Client: The target is a VTC domain-containing protein from Streptomyces, possibly just one domain of it, and the binder is a nanobody.

Target sequence: MIPAVRAIARAAMAARPITLSELQARAELMARIDHSYLVPVEIFADFAARLTDPHRPGGPFQALCINGRRWFGYHSVYYDTPDLRTFHDHRQGRRYRYKIRERLYEDSGERQFEIKLKGRRGETLKRRQPLLPGEATLGRGPRGFLASVLRGTYGIAAPVDLVPSLVTDYRRATFVADGQRITCDAGLICRDAGTGRSVRADGGLVLVETKTAVSGHLTEADRLLHTYGLRAAEFTKYCGAMAALRPGLTASQWQRAVRAAFPRTAA

Starting nanobody: EVQLVESGGGLVQPGRSLTLSCAASGFILKFFTAGWYRQAPGKQRELVAAISGDSTTYADSVKGRFTISRDNAKNSIYLQMNSLRPEDTALYYCAAVSLFNPSIQYWGQGTQVTVSS

Predicted starting complex, target first:
């Protein structure tokens, strides 16, 4: 078992559980501020133990538990134009930037068509629609949804020439408390849908993302991560993986995070 | 609030010993490269000793005489300085640099060590 996968599994099993319905009642975040961290497994273990401690003021962070399971397989296919327009919008730091993906929740078999967008205040907006059985990912329904979301959010037209660009697989554990959500991803494998090349994230790193309401500042989790000498990284799965898979696409603001996440790509 | 607080400096005769202590608060020292730097009047600041994980590094001028150690339970590092020489006279600073982001550096205010007969 990959060390980071073992680390999130141990943390999730040690935490008090929370059901999906309880999580939705307490901590559903439609618009949120996200901070991403590349966290070594020994730091992650200490971090998780502190947040899930039953004696934590305000009560412990609880781990999402669905049918006895406390960590989950995620399979995602990202879509972009052949010239990678959505990737380049992020590389250039454009105000109107988004990512398009299908996500398979491997434990339930549920498929979701998802769009992640940057809002005016730097918040992350997530819009999603279930894919019906047999429904094509870029069929009429999902394309209509995409067009509606992009028009409603940015006033722009949707691209018509979308193709698969990146495939990712990883395990996730989710922890919640006090209007905060923390996702902990491990064992990330990324495949370039166009070239077929693959990279693996460092098995000793957990990708931790802190998520809070739009009005929030640094959360308790953010401040705790800072005490280990970590800071939020310029890293997202799509942009970081594409930069690692196609070295000419990297940008100076991403170089440190990409090298840390994918240390073998220089070989 | 992040702090590094040095103690143990003073005036000592050549050949004697001192122990410097540095207590960290607001961050977890074992996840940093921590060390001692010194600056004599009119000279550049120089590394004296550093500890990172189980690895230690010493300046050539102090090797064999100085020993750095870390106590994770007390979130502190120490510098044992033996066989002190007048050339060791300086303001000694405790510093910590993140293992994960070298731009994150914390420095103490320094403690004076004066070696004089």
């Amino acid at each position: 078992m990959i060390p980071a996968v073992r680390a999130i599994a141990r943390a999730a099993m040690a935490a008090r559980p929370i059901t999906l319905s309880e999580l939705q009642a307490r901590a559903e975040l439609m618009a949120r501020i996200d901070h991403s961290y590349l966290v070594p497994v020994e730091i992650f273990a200490d971090f998780a133990a502190r947040l899930t401690d039953p004696h934590r003021p305000g009560g412990p962070f609880q781990a999402l538990c669905i049918n006895g399971r406390r960590w989950f397989g995620y399979h995602s296919v990202y879509y972009d134009t052949p010239d990678l327009r959505t990737f380049h919008d992020h590389r250039q730091g454009r105000r109107y930037r988004y990512k398009i993906r299908e996500r398979l929740y491997e434990d339930s078999g549920e498929r979701q068509f998802e769009i992640k967008l940057k809002g005016r205040r730097g918040e992350t907006l997530k819009r999603r629609q279930p894919l019906l059985p047999g429904e094509a990912t870029l069929g009429r329904g999902p394309r209509g949804f995409l067009a509606s979301v992009l028009r409603g959010t940015y006033g722009i037209a949707a691209p018509v020439d979308l193709v698969p660009s990146l495939v990712t697989d990883y395990r996730r554990a989710t922890f919640v408390a006090d209007g905060q959500r923390i996702t902990c991803d491990a064992g990330l494998i990324c495949r370039d849908a166009g070239t077929g090349r693959s990279v693996r994230a460092d098995g000793g790193l957990v990708l931790v993302e802190t998520k809070t309401a739009v009005s929030g500042h640094l959360t308790e989790a953010d401040r705790l991560l800072h005490t280990y000498g970590l800071r939020a990284a310029e890293f997202t799965k799509y942009c970081g993986a594409m930069a690692a898979l196609r070295p000419g696409l990297t940008a100076s603001q991403w170089q440190r995070a990409v090298r840390a996440a994918f240390p073998r790509t220089a070989a | 609030e992040v702090q590094l607080v040095e103690s143990g400096g003073g005036l000592v005769q050549p050949g004697r010993s001192l122990t410097l202590s540095c207590a960290a608060s607001g961050f977890i020292l074992k996840f940093f490269t921590a060390g001692w730097y010194r600056q004599a009047p009119g000279k550049q600041r120089e590394l004296v000793a550093a500890i990172s994980g189980d690895s230690t590094t010493y300046a050539d001028s102090v090797k064999g005489r100085f020993t750095i150690s870390r106590d994770n339970a007390k979130n502190s590092i120490y510098l044992q300085m033996n066989s002190l020489r007048p050339e060791d006279t300086a303001l000694y600073y405790c510093a910590a640099v993140s293992l994960f982001n070298p731009s994150i550096q914390y420095w103490g205010q320094g403690t004076q060590v004066t070696v004089s007969s």

How does the nanobody sit on the target?

Consultant: It uses two loops, CDR1 and CDR3. All structures and outcomes here come from computation, not measurement. Residues are numbered sequentially along each chain, without an antibody scheme.

In CDR1, Phe27, Ile28, Phe31 and Phe32 cover a target patch formed by helical residues Ile43, Thr227 and Tyr228 and loop residue Gly229. In CDR3, Ser98 hydrogen-bonds to the target's Gly229, Phe100 lies against its Pro40, Ile43 and Leu230, and Ile104 and Tyr106 meet its Arg231.

Client: Each step mutates the nanobody and is compared with the running best. What does G26L in CDR1 do?

Consultant: Gly26 only grazes target Thr227. The mutant scores below the starting design. Leucine makes no more than the same glancing contact, so it may sacrifice glycine's backbone freedom for nothing in return.

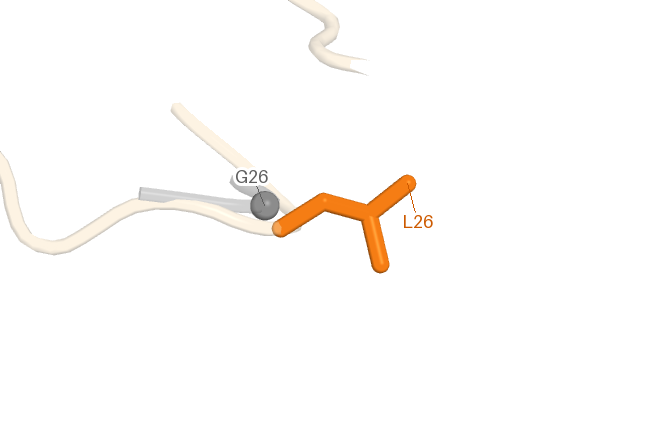
G26L is shown with the old side chain gray and the new one orange; target residues, blue in close-ups, are too distant to appear here. Each close-up shows one of several predicted models, with close polar atoms joined by dashes; only those that persist from model to model count as bonds in the text.

Client: What about F27H, next door?

Consultant: Phe27 rests against target Thr227. Histidine is expected to reduce affinity sharply, and the variant cannot be placed reliably on the target. A smaller, more polar ring probably fails to reproduce phenylalanine's hydrophobic fit.

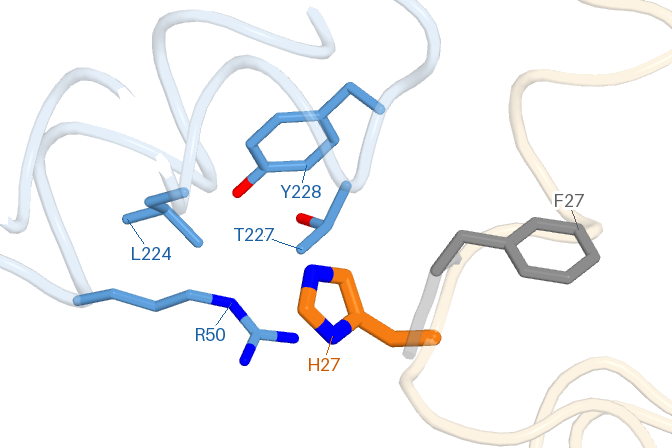
F27H is laid onto the earlier design's pose, beside target Arg50, Leu224, Thr227 and Tyr228.

Client: And F31D, further along CDR1?

Consultant: Phe31 lies across target Ile43 and Tyr228. This variant is expected to be a much weaker binder than the start. Its position is uncertain, but a short, charged side chain is plausibly a poor partner for those largely nonpolar surfaces.

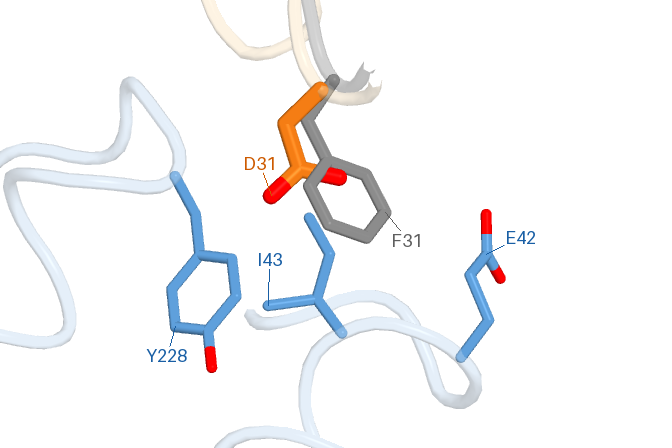
F31D is overlaid on the earlier pose, with target Glu42, Ile43 and Tyr228.

Client: How does Y106F in CDR3 fare?

Consultant: Tyr106 forms a hydrogen bond with target Arg231. The mutant scores far below the start, with no dependable binding geometry. Phenylalanine lacks only the hydroxyl, which suggests that this group matters here, perhaps through that bond.

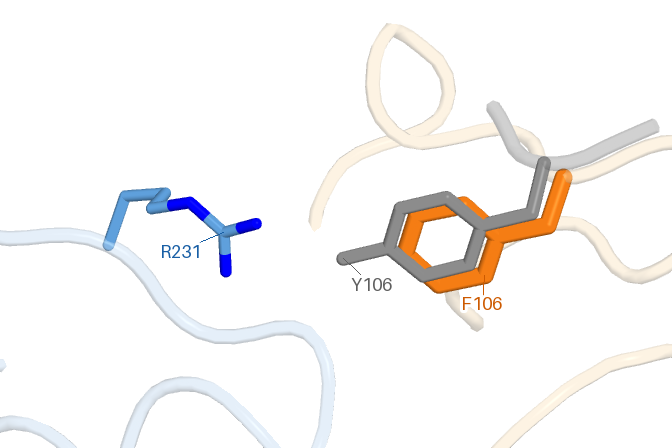
Y106F is shown next to target Arg231.

Client: What happens with I28L in CDR1?

Consultant: Ile28 makes a backbone-to-backbone hydrogen bond with target Thr227 and leans on Tyr228. The mutation is expected to reduce affinity. Leucine keeps both interactions, so the contacts don't explain the drop. Isoleucine's branch near the backbone may better support the loop's shape.

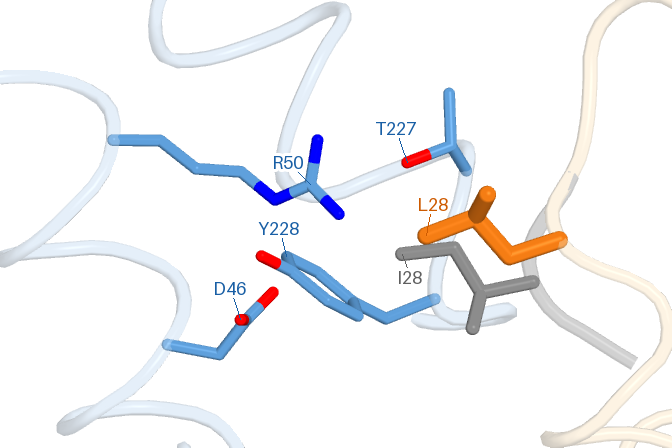
I28L appears among target Asp46, Arg50, Thr227 and Tyr228.

Client: And S98L in CDR3?

Consultant: Ser98 sits against target Gly229 and hydrogen-bonds to its backbone. With leucine, the design scores far below the start and has no trustworthy placement. The new side chain cannot make that bond and may be too bulky for such a close approach.

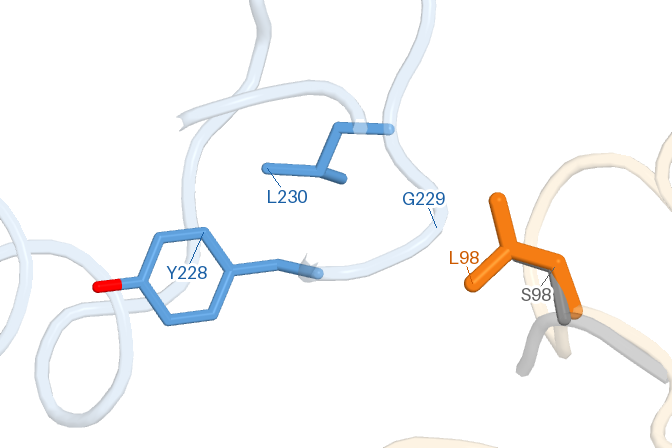
S98L is superimposed on the earlier pose, near target Tyr228, Gly229 and Leu230.

Client: What does I104S do in the same loop?

Consultant: Ile104 presses against target Arg231. Serine is expected to reduce affinity greatly, and no clear arrangement of the complex emerges. Arginine has a hydrocarbon stretch beneath its charged tip, which isoleucine probably covers better than a small polar residue can.

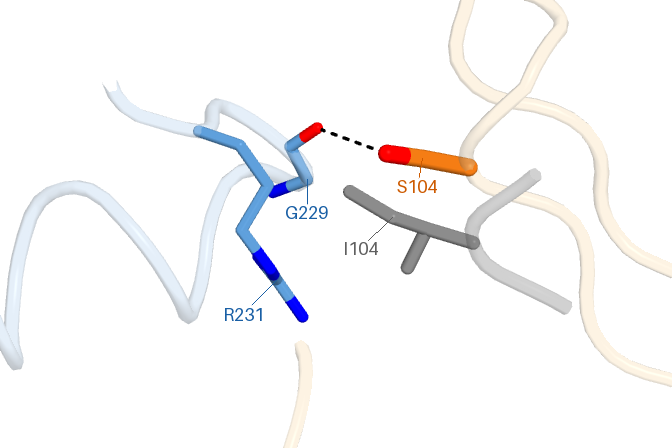
I104S is shown with target Gly229 and Arg231.

Client: How about N101Y, also in CDR3?

Consultant: Asn101 only brushes target Gly229, Arg231 and Arg256. The mutant scores above the start and becomes the running best. Tyr101 lies against target Leu230 and Arg256 and hydrogen-bonds to the backbone of Arg231. The nanobody's Phe31 also gains contact with target Asp46. Tyrosine seems to span a gap that asparagine leaves open, offering both a broad surface and a polar group.

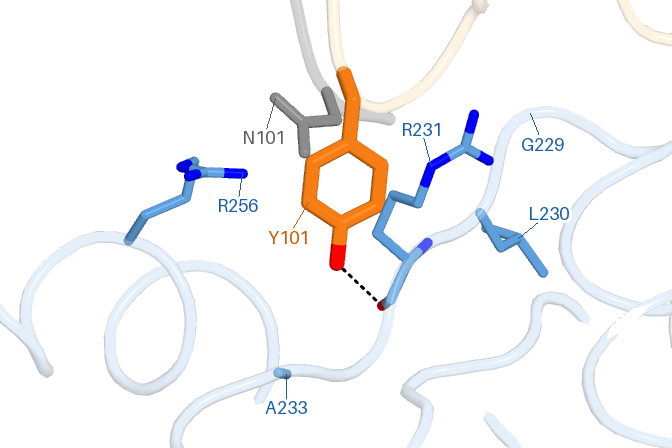
N101Y is shown with target Gly229, Leu230, Arg231, Ala233 and Arg256.

Client: What if that position then changes again, with Y101S?

Consultant: Tyr101 has those contacts with target Leu230, Arg231 and Arg256. The serine version is expected to be a weaker binder than the running best. It merely skims target Gly229 and Arg231, and the nanobody's Phe31 loses its Asp46 contact. A hydroxyl without the ring's reach appears insufficient, so Tyr101 stays.

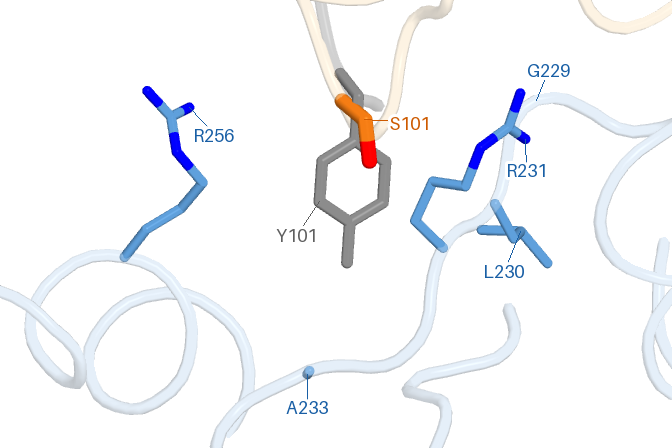
Y101S appears beside target Gly229, Leu230, Arg231, Ala233 and Arg256.

Client: Back in CDR1, what about F31M?

Consultant: Phe31 now touches target Ile43, Asp46 and Tyr228. Methionine scores far below the running best and leaves the binding geometry unresolved. Since it is nonpolar yet fares badly, as aspartate does, the site probably needs phenylalanine's flat shape as well as its hydrophobicity.

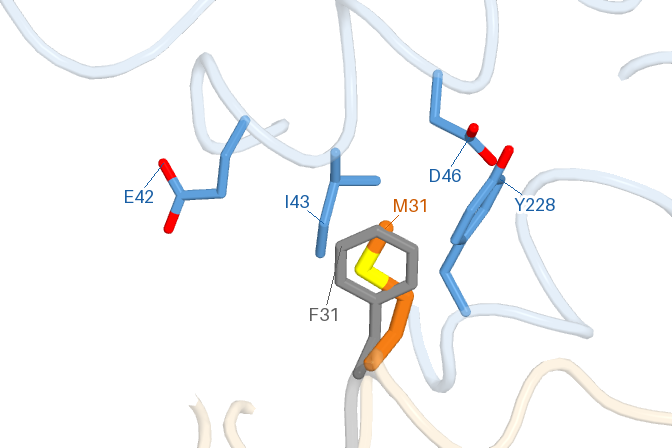
F31M is shown with target Glu42, Ile43, Asp46 and Tyr228.

Client: And F100V in CDR3?

Consultant: Phe100 contacts the target's Pro40 on a strand, Ile43 on a helix and Leu230 in a loop. Valine is expected to enhance affinity, and it joins Tyr101 in the running best. It keeps the Pro40 and Leu230 contacts while giving up Ile43. That alone doesn't explain the gain, though a compact side chain may let the loop settle more comfortably.

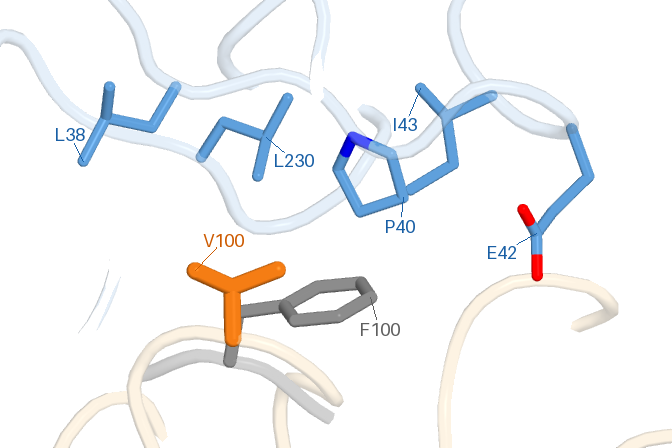
F100V appears among target Leu38, Pro40, Glu42, Ile43 and Leu230.

Client: What does F32L do in CDR1?

Consultant: Phe32 covers target Tyr228 and Gly229. The variant is expected to be a much weaker binder than the running best. Leucine hardly reaches either residue, and the nanobody's Tyr101 loses both its Leu230 contact and its bond to the Arg231 backbone. The Phe32 ring may therefore help position CDR3 as well.

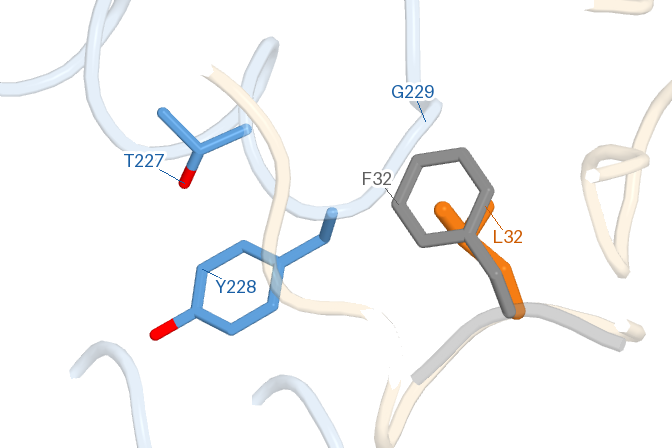
F32L is shown beside target Thr227, Tyr228 and Gly229.

Client: How does F31H compare with the running best?

Consultant: At this stage Phe31 rests on target Glu42, Ile43, Asp46 and Tyr228. The mutant scores far below, and its placement is unreliable. Histidine is flat but smaller and more polar. Taken with aspartate and methionine, this points to a preference for a large hydrophobic ring.

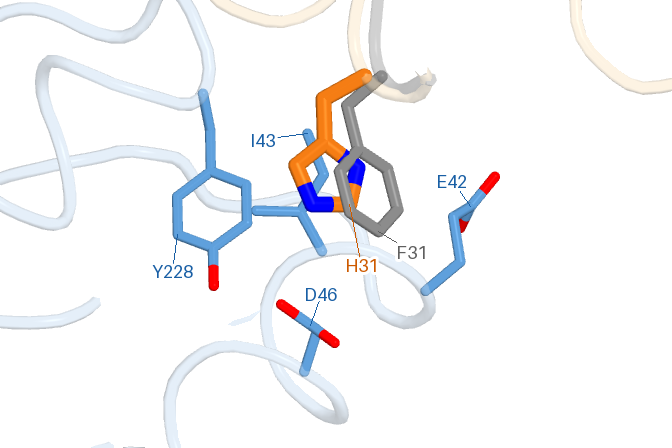
F31H is laid over the earlier pose, with target Glu42, Ile43, Asp46 and Tyr228.

Client: And F27Y, in the same loop?

Consultant: Phe27 still sits against target Thr227. Adding the hydroxyl is expected to reduce affinity substantially. Tyrosine keeps that contact, and the nanobody's Phe32 even gains one with Thr227, so the contacts offer no explanation. As with histidine, added polarity may be poorly tolerated at this position.

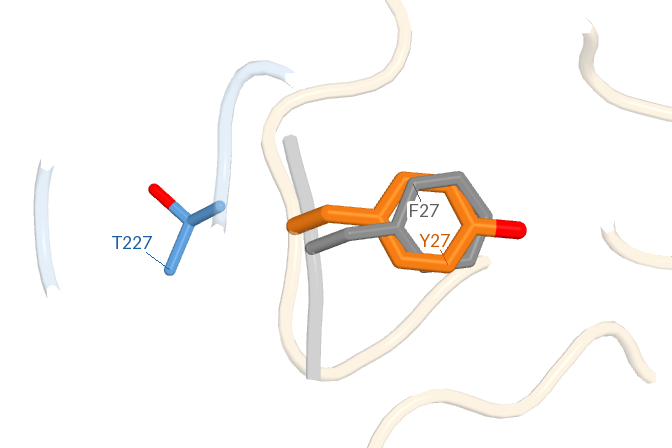
F27Y is shown next to target Thr227.

Client: What about L99R in CDR3?

Consultant: Leu99 has no consistent contact with the target. The arginine variant scores above the running best and replaces it. Arg99 makes only marginal contact with target Glu42. Attraction between their opposite charges could contribute, though there is no clear salt bridge.

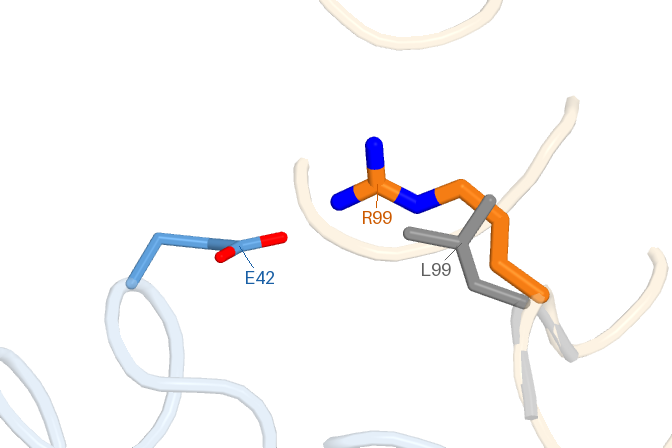
L99R is shown near target Glu42.

Client: Which design comes out best overall?

Consultant: The one carrying L99R, F100V and N101Y. It scores far above the start, and its interface is predicted with confidence.

Its sequence is: EVQLVESGGGLVQPGRSLTLSCAASGFILKFFTAGWYRQAPGKQRELVAAISGDSTTYADSVKGRFTISRDNAKNSIYLQMNSLRPEDTALYYCAAVSRVYPSIQYWGQGTQVTVSS

In this model, the backbone of Val100 also hydrogen-bonds to target Arg256, and Tyr101 lies against Arg231 as well as bonding to it. The starting hydrogen bond from Tyr106 is no longer evident.

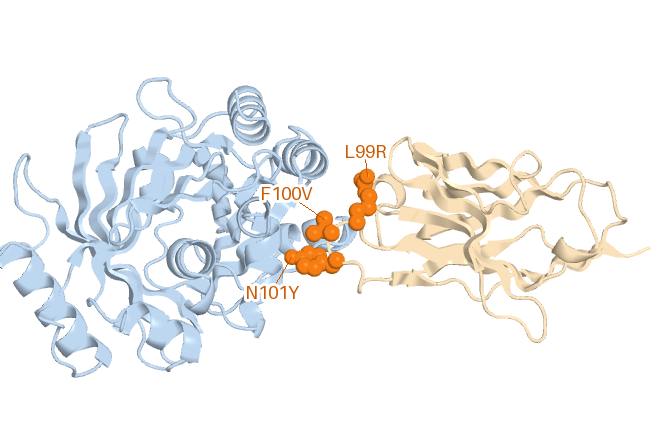
The whole final complex is shown with the target pale blue, the binder pale orange and the side chains from L99R, F100V and N101Y as orange spheres.

Client: So what does this target want from a binder?

Consultant: The predictions favor a hydrophobic CDR1 over the target's Ile43 and Thr227 to Gly229, with phenylalanine at nanobody positions 27, 31 and 32 and isoleucine at 28. Glycine is preferred to leucine at 26.

In CDR3, they favor a small hydrogen-bonding serine at 98, a compact valine at 100, and a tyrosine at 101 that reaches target Leu230, Arg231 and Arg256. Isoleucine at 104 covers target Arg231, and arginine at 99 may complement target Glu42. Tyrosine is preferred at 106, although that evidence comes from the starting design.

They argue against adding polarity at 27, 31 or 104, removing the rings at 31, 32 or 101, and putting a bulky nonpolar residue at 98. Even conservative swaps in CDR1 are expected to reduce affinity, sometimes with every contact preserved.